# Side-chain swaps in a nanobody against urease subunit gamma

The target was urease subunit gamma from *Blochmanniella pennsylvanica*.

Target sequence: MKLLPREKDKLLLFTAALLAEKRRNRGLKLNYPEAIALISAVILEGAREGKSVAELMDVGKNVLTRDDVMIGVPEMITNVQVEATFSDGTKLVTVHDPII

Starting nanobody, numbered sequentially along the chain: QVQLQESGGGLVQAGGSLRLSCAASGRTATLLTVGWFRQAPGKEREFVATVHWILGTTVYADFVKGRFTLSRDNAKNMVYLQMNSLKPEDTAVYYCGAARRYYANFRPEDVEYWGQGTQVTVSS

Computed backbone of the complex, before any changes:
Amino acid sequence: MKLLPREKDKLLLFTAALLAEKRRNRGLKLNYPEAIALISAVILEGAREGKSVAELMDVGKNVLTRDDVMIGVPEMITNVQVEATFSDGTKLVTVHDPII
Amino acid sequence: QVQLQESGGGLVQAGGSLRLSCAASGRTATLLTVGWFRQAPGKEREFVATVHWILGTTVYADFVKGRFTLSRDNAKNMVYLQMNSLKPEDTAVYYCGAARRYYANFRPEDVEYWGQGTQVTVSS
């Protein structure tokens, strides 16, 4: 089995996101890399399910609340950009201010 | 708008099993939390179980104690609650609830869309 560098990066991202979700469910506040990983993984999985870019831009704003993350993390994340594969090609999904 | 329709409720003897279904329709693509609540007569609605609609992770109330299993079929927009080893105290109206935001601690006030409910009655 051969994986491209981008495929390896996506597996690492998904693993980080699952760990972050477990930590969130235990009541831990997420740090910056955990928040990015979780938002990005939700976007990638949603694209894999066939959601549109427009739907994912909306979904991405609902993944985390300010209370889910450490103080300062919302302001550190001005946007999240994820390159995802859709049925009609690879597209960039940009979610602005995903944690309000 | 999202519409939720529960089914599968009924009368069952203690120790028995039931499988509840929740069919979601409408603008379901942006949902992130879907789960089950229940309400016994004279009591408030209480959380039973939830699933992260995209990541598939599940959370259960402590009283479930492994007796209930929540599963999803996103292709059909369906959520199922398999209830085993039922007890008379499980008697309640069971509601499907959904929200566009993810909630690890999903409370009734967080729910944006409710189903009509399905009655589960467990006799001794």

All structures and binding outcomes described here came from computation rather than experiment.

## 1. p.Val59Asp

In the binder's CDR2 loop, Val59, which only grazed target Asn25, became aspartate. The design was predicted to bind worse than the starting nanobody, which remained the incumbent, or best design so far. The aspartate found no stable contact, so the swap may have brought a charge near the interface without a partner.

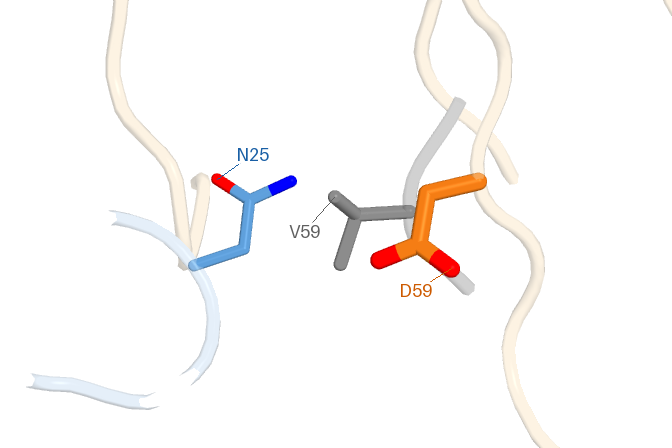
The p.Val59Asp swap near target Asn25, with the old side chain gray, the new one orange and the target blue. The close-ups each come from a single predicted structure, whose polar contacts are dashed; the description keeps to bonds found in a majority of the models.

## 2. p.Thr30His and p.Arg100Lys

Thr30 in CDR1 had rested against target Asp58 and Val59, while Arg100 in CDR3 brushed target Asn62. With histidine and lysine in their places, the design was more likely to bind, by the model, and became the incumbent. His30 lay against target Glu55 and Asp58, hydrogen-bonding to the latter, and Lys100 formed a salt bridge with the same aspartate. Either swap could have helped by complementing this acidic patch.

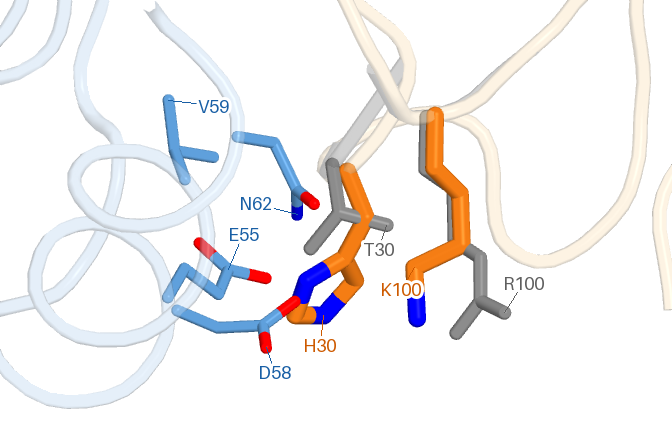
The p.Thr30His and p.Arg100Lys swaps with target Glu55, Asp58, Val59 and Asn62.

## 3. p.Thr57Tyr

Tyrosine replaced CDR2 Thr57, which had sat against target Glu21. Predicted binding was worse than the incumbent's. The ring met target Lys22 and Asn25 instead, perhaps because it was too large for the space beside Glu21.

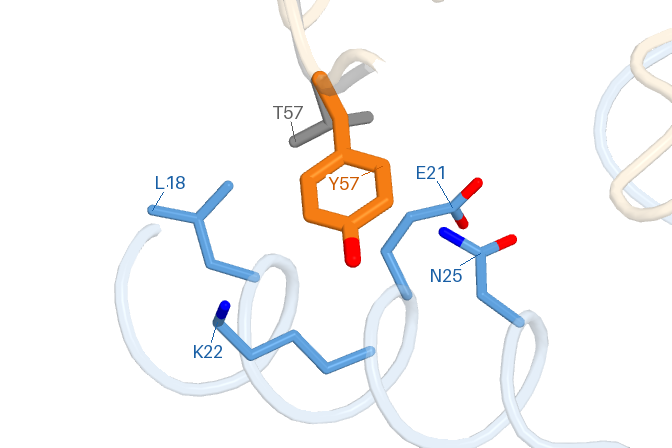
The p.Thr57Tyr swap with target Leu18, Glu21, Lys22 and Asn25.

## 4. p.Lys100Thr and p.Ala104Pro

Two CDR3 residues changed: Lys100, the salt-bridge partner of target Asp58, and Ala104, which touched target Asn25. By the model, this design was less likely to bind. Thr100 only skimmed target Asn62, while Pro104 kept the alanine's contact. Binder Tyr102 traded its backbone hydrogen bond with target Asn62 for one with Arg24. The lost charge pair or a proline-stiffened loop could have been responsible.

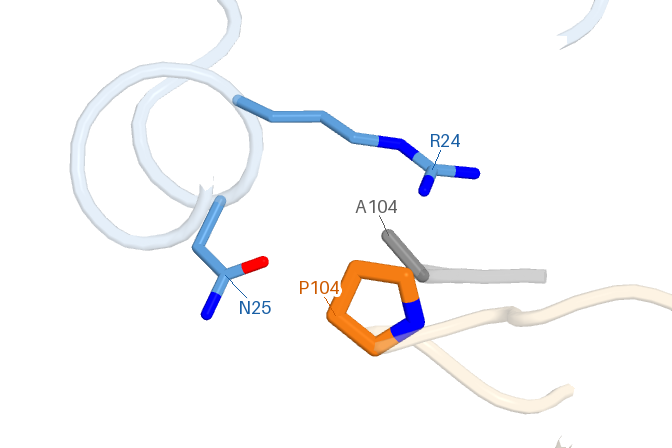
The p.Ala104Pro swap with target Arg24 and Asn25.

## 5. p.Leu55Val

Leu55 in CDR2, which lay against target Val42, was shortened to valine. The design was predicted to bind far worse, and the model could not place it reliably on the target. Leucine's extra reach may have been needed for that hydrophobic contact, though no dependable structure showed this.

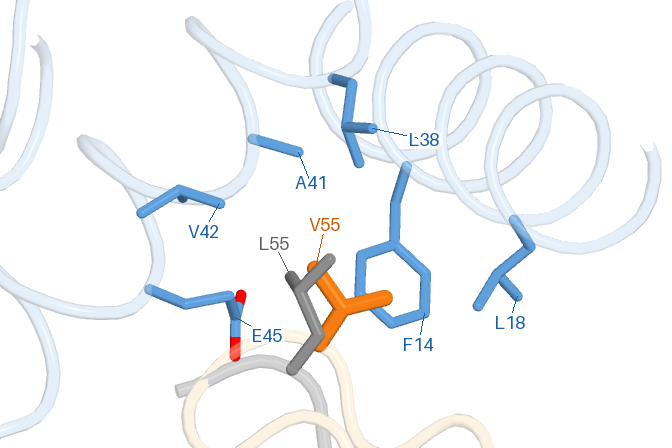
The p.Leu55Val swap with target residues including Leu38, Ala41, Val42 and Glu45.

## 6. p.Trp53Asn

Asparagine replaced CDR2 Trp53, which made only glancing contact with target Glu49. Predicted binding was about the same, and the incumbent stayed. Asn53 was equally peripheral, suggesting that the large ring had contributed little to the interface.

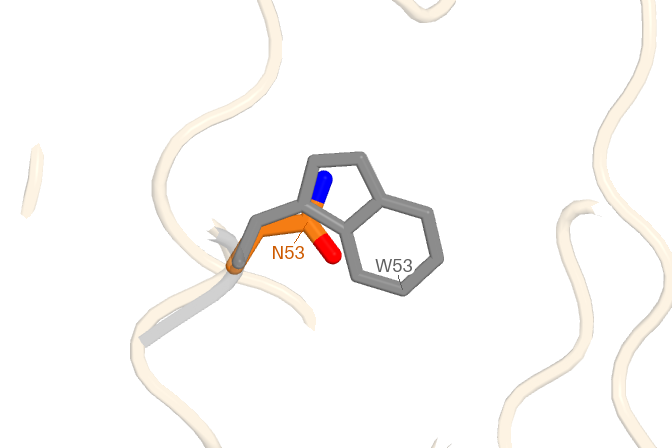
The p.Trp53Asn swap, with no target residue near enough to be drawn.

## 7. p.Lys100His and p.Arg101Asn

These swaps removed neighboring positive charges from CDR3, where Lys100 had paired with target Asp58 and Arg101 had lain along target Asn62 and Thr65. The model rated the design far less likely to bind. It yielded no trustworthy arrangement of the complex, so contacts could not show which loss mattered more.

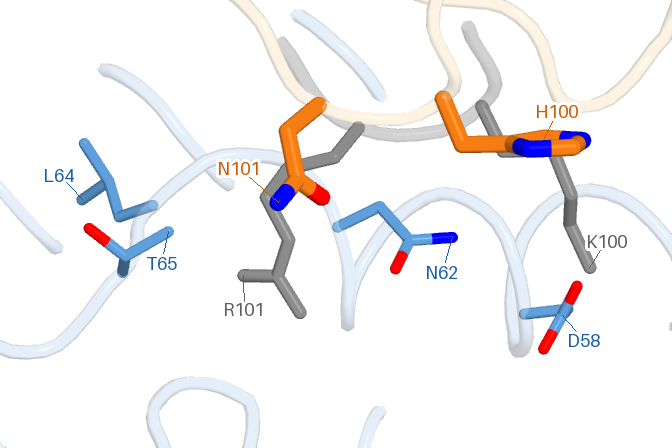
The p.Lys100His and p.Arg101Asn swaps with target Asp58, Asn62, Leu64 and Thr65.

## 8. p.Ala29Trp and p.Ile54His

Ala29 in CDR1 had touched target Glu55 and made a backbone hydrogen bond to Lys51. Ile54 in CDR2 had nestled among target Val42, Glu45 and Lys51. Replacing them with tryptophan and histidine made predicted binding far worse. The binder's placement became uncertain; excess bulk at position 29 and added polarity at 54 were both plausible causes.

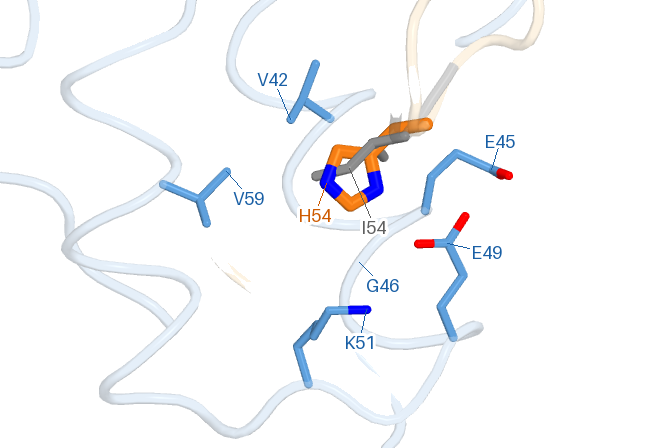
The p.Ile54His swap with target residues including Val42, Glu45 and Lys51.

## 9. p.His52Asn

His52 in CDR2, which scarcely reached target Glu21 and Val42, became asparagine. This design was predicted to bind better and took over as the incumbent. Asn52 itself only brushed target Glu21. Binder Tyr102 gained contact with target Val63, while it and binder Ala104 lost their interactions with target Asn25. The smaller side chain may have let the loops settle differently, but the contacts offered no clear explanation.

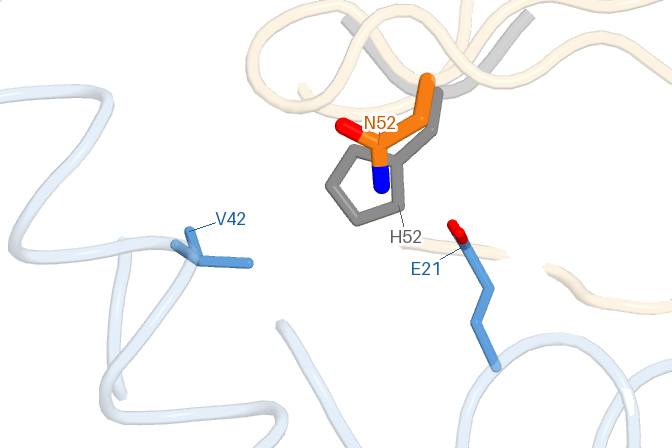
The p.His52Asn swap with target Glu21 and Val42.

## 10. p.Leu32Ala and p.Ala104Thr

Leu32 in CDR1 had covered target Val59, Asn62 and Val63, and binder Ala104 now leaned on target Arg24. With both swapped, the design was far less likely to bind, by the model. Ala32 held no lasting contact, and Thr104 met target Asn25. Uncovering the two valines seemed the likelier cause, although neither swap was tested alone.

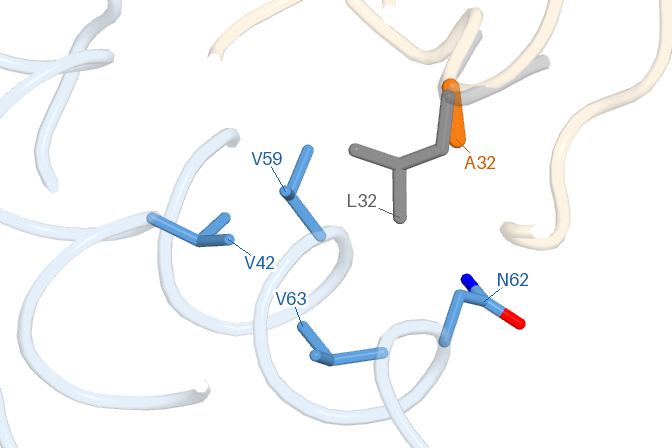
The p.Leu32Ala swap with target Val42, Val59, Asn62 and Val63.

## 11. p.Arg101Asn

Binder Arg101, which spanned target Asn62 and Thr65, was this time the only residue changed. The prediction was for worse binding. Asn101 reached only the first of those partners, and binder Lys100 lost its salt bridge to target Asp58. Arginine's length probably helped seat this part of CDR3.

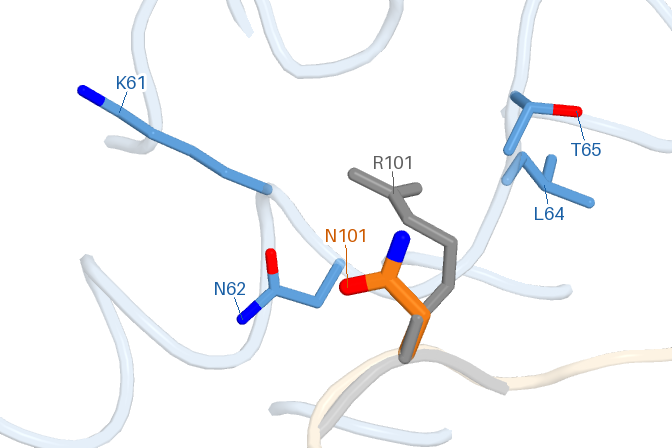
The p.Arg101Asn swap with target Lys61, Asn62, Leu64 and Thr65.

## 12. p.Tyr102Leu

Leucine replaced CDR3 Tyr102, which had contacted target Glu21, Arg24 and Val63, with a hydrogen bond to Glu21 and backbone hydrogen bonds to target Arg24 and Asn62. The design was more likely to bind, by the model, and became the incumbent.

Leu102 kept both backbone bonds and still rested on target Arg24 and Val63. Binder Asn52 now hydrogen-bonded to target Glu21, and binder Ala104 regained target Asn25. Leucine apparently supplied enough nonpolar surface while leaving the glutamate to another partner.

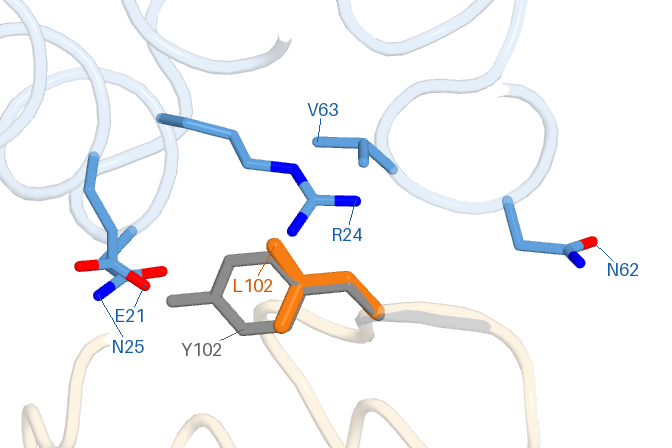
The p.Tyr102Leu swap with target Glu21, Arg24, Asn25, Asn62 and Val63.

## 13. p.Val59Glu and p.Leu102Gly

Binder Val59, at the fringe of target Asn25, became glutamate, and binder Leu102, set against target Arg24 and Val63, became glycine. Together the swaps worsened predicted binding. Glu59 gained a hydrogen bond to target Asn25, but Gly102 kept only the backbone bond with target Asn62, and binder Thr57 no longer lay against target Glu21. The missing leucine may have outweighed the new bond, or the acidic residue may itself have been costly, as in design 1.

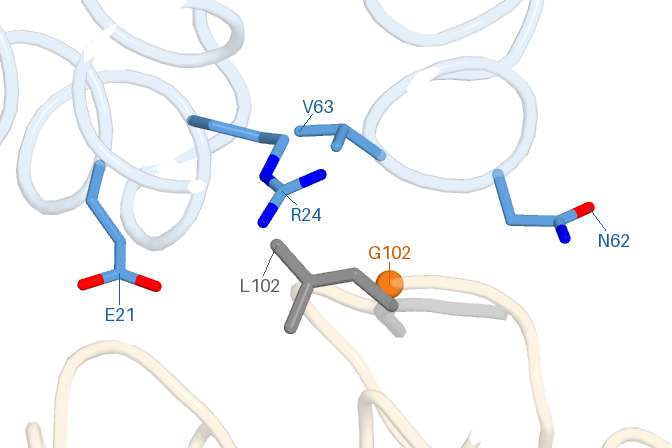
The p.Leu102Gly swap with target Glu21, Arg24, Asn62 and Val63.

## 14. p.His30Thr and p.Leu102Gly

Binder His30, which engaged target Glu55 and Asp58, reverted to threonine, while glycine again replaced the leucine beside target Arg24 and Val63. The model judged binding less likely. Thr30 touched target Asp58 and Val59 without a hydrogen bond, and Gly102 again retained just one backbone bond. Target Asn25 contacted binder Val59 in place of Ala104. Both swaps removed interactions, so both may have contributed.

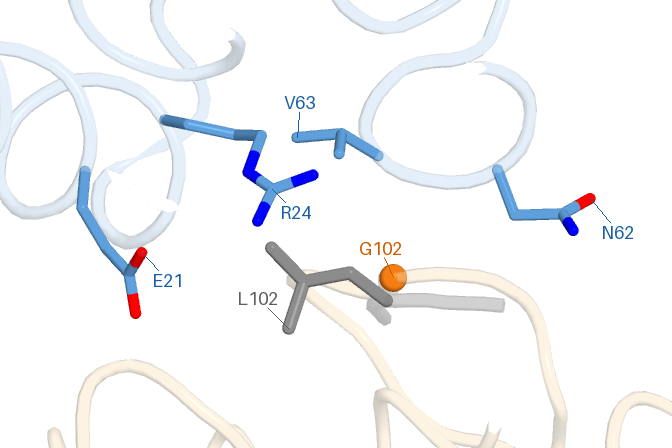
The p.Leu102Gly swap in this design, with target Glu21, Arg24, Asn62 and Val63.

## 15. p.His30Ile and p.Arg101Gly

Two hydrogen-bonding binder residues were replaced: His30, bonded to target Asp58, and Arg101, bonded to target Asn62 and resting on Thr65. The resulting design was predicted to bind far worse. Ile30 and Gly101 hardly met the target, and binder Leu55 lost target Ala41, Val42 and Glu45. Weakening two loops at once may have unseated the third.

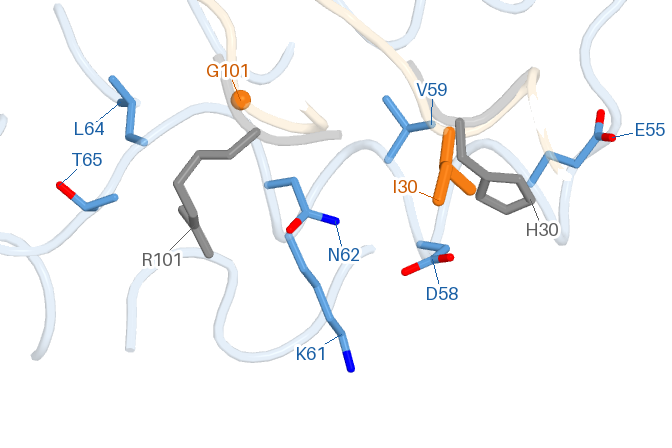
The p.His30Ile and p.Arg101Gly swaps with target residues including Glu55, Asp58, Asn62 and Thr65.

## 16. p.Asn52Lys

Lysine replaced binder Asn52, now a hydrogen-bond partner of target Glu21. By the model, the design was less likely to bind. Lys52 bonded to target Asn25 rather than pairing with the glutamate, and binder Leu55, Asn74 and Ala104 lost contacts with target Glu45, Glu49 and Asn25, respectively. Like the original histidine, lysine was probably too large here.

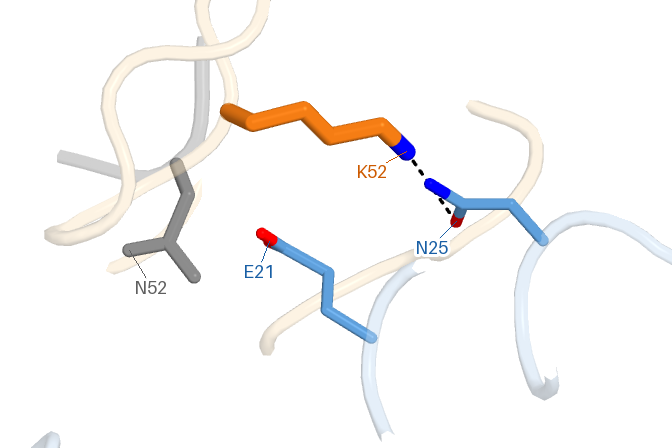
The p.Asn52Lys swap with target Glu21 and Asn25.

## 17. p.Ile54Glu and p.Leu102Phe

Binder Ile54, amid target Val42, Glu45 and Lys51, became glutamate, and binder Leu102, against target Arg24 and Val63, became phenylalanine. Predicted binding was far worse. Glu54 still touched target Val42 and gained a salt bridge to Lys51 and a hydrogen bond to the Gly46 backbone, but it sat near the target's negatively charged Glu49. Phe102 kept the backbone bonds while exchanging target Val63 for Glu21. Repulsion and the cost of burying a charge may have outweighed the new bonds, though the ring could also have contributed.

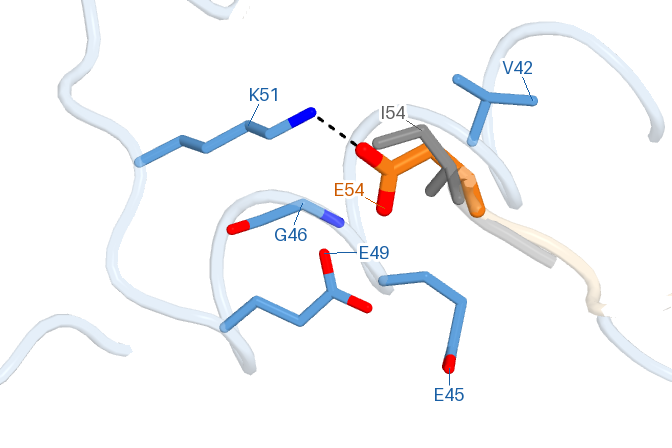
The p.Ile54Glu swap with target Val42, Glu45, Gly46, Glu49 and Lys51.

## What the predictions favored

Design 12 was the best overall. It carried p.Thr30His, p.His52Asn, p.Arg100Lys and p.Tyr102Leu, had a confidently modelled interface, and was predicted to bind far better than the starting nanobody.

Final sequence: QVQLQESGGGLVQAGGSLRLSCAASGRTAHLLTVGWFRQAPGKEREFVATVNWILGTTVYADFVKGRFTLSRDNAKNMVYLQMNSLKPEDTAVYYCGAAKRLYANFRPEDVEYWGQGTQVTVSS

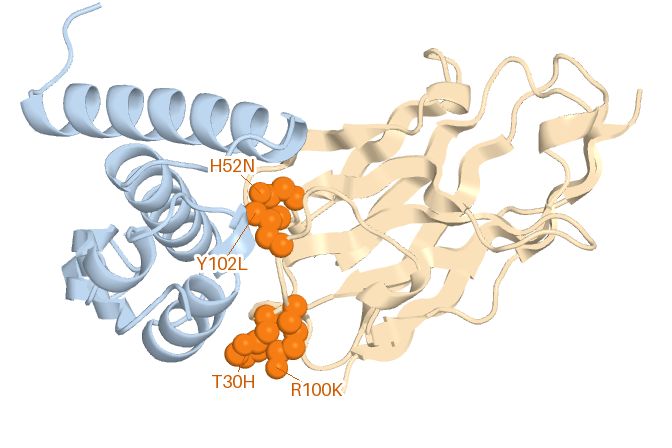
The final complex, with the target pale blue, the binder pale orange and side chains that differ from the start as orange spheres.

The predictions favored sizeable aliphatic side chains over the target's valines: binder Leu32 on Val59 and Val63, binder Ile54 and Leu55 on Val42, and binder Leu102 on Val63. Single swaps supported this at positions 55 and 102, whereas the evidence for 32 and 54 came from paired swaps.

Around these, the model preferred polar residues of suitable reach: a compact Asn52 and Thr57 at target Glu21, and a long Arg101 across target Asn62 and Thr65. His30 and Lys100 were favored as a pair near target Asp58, although the lysine's salt bridge was absent from the final model. Framework Arg72 and Asn74, never varied, engaged target Glu49, while binder position 53 tolerated a much smaller residue.

The predictions disfavored shortening the binder's interface leucines or Arg101, enlarging its residues 52 or 57, and designs with acidic residues at its positions 54 or 59. A new hydrogen bond or salt bridge was no assurance of better predicted binding when it came with lost packing or a like charge nearby.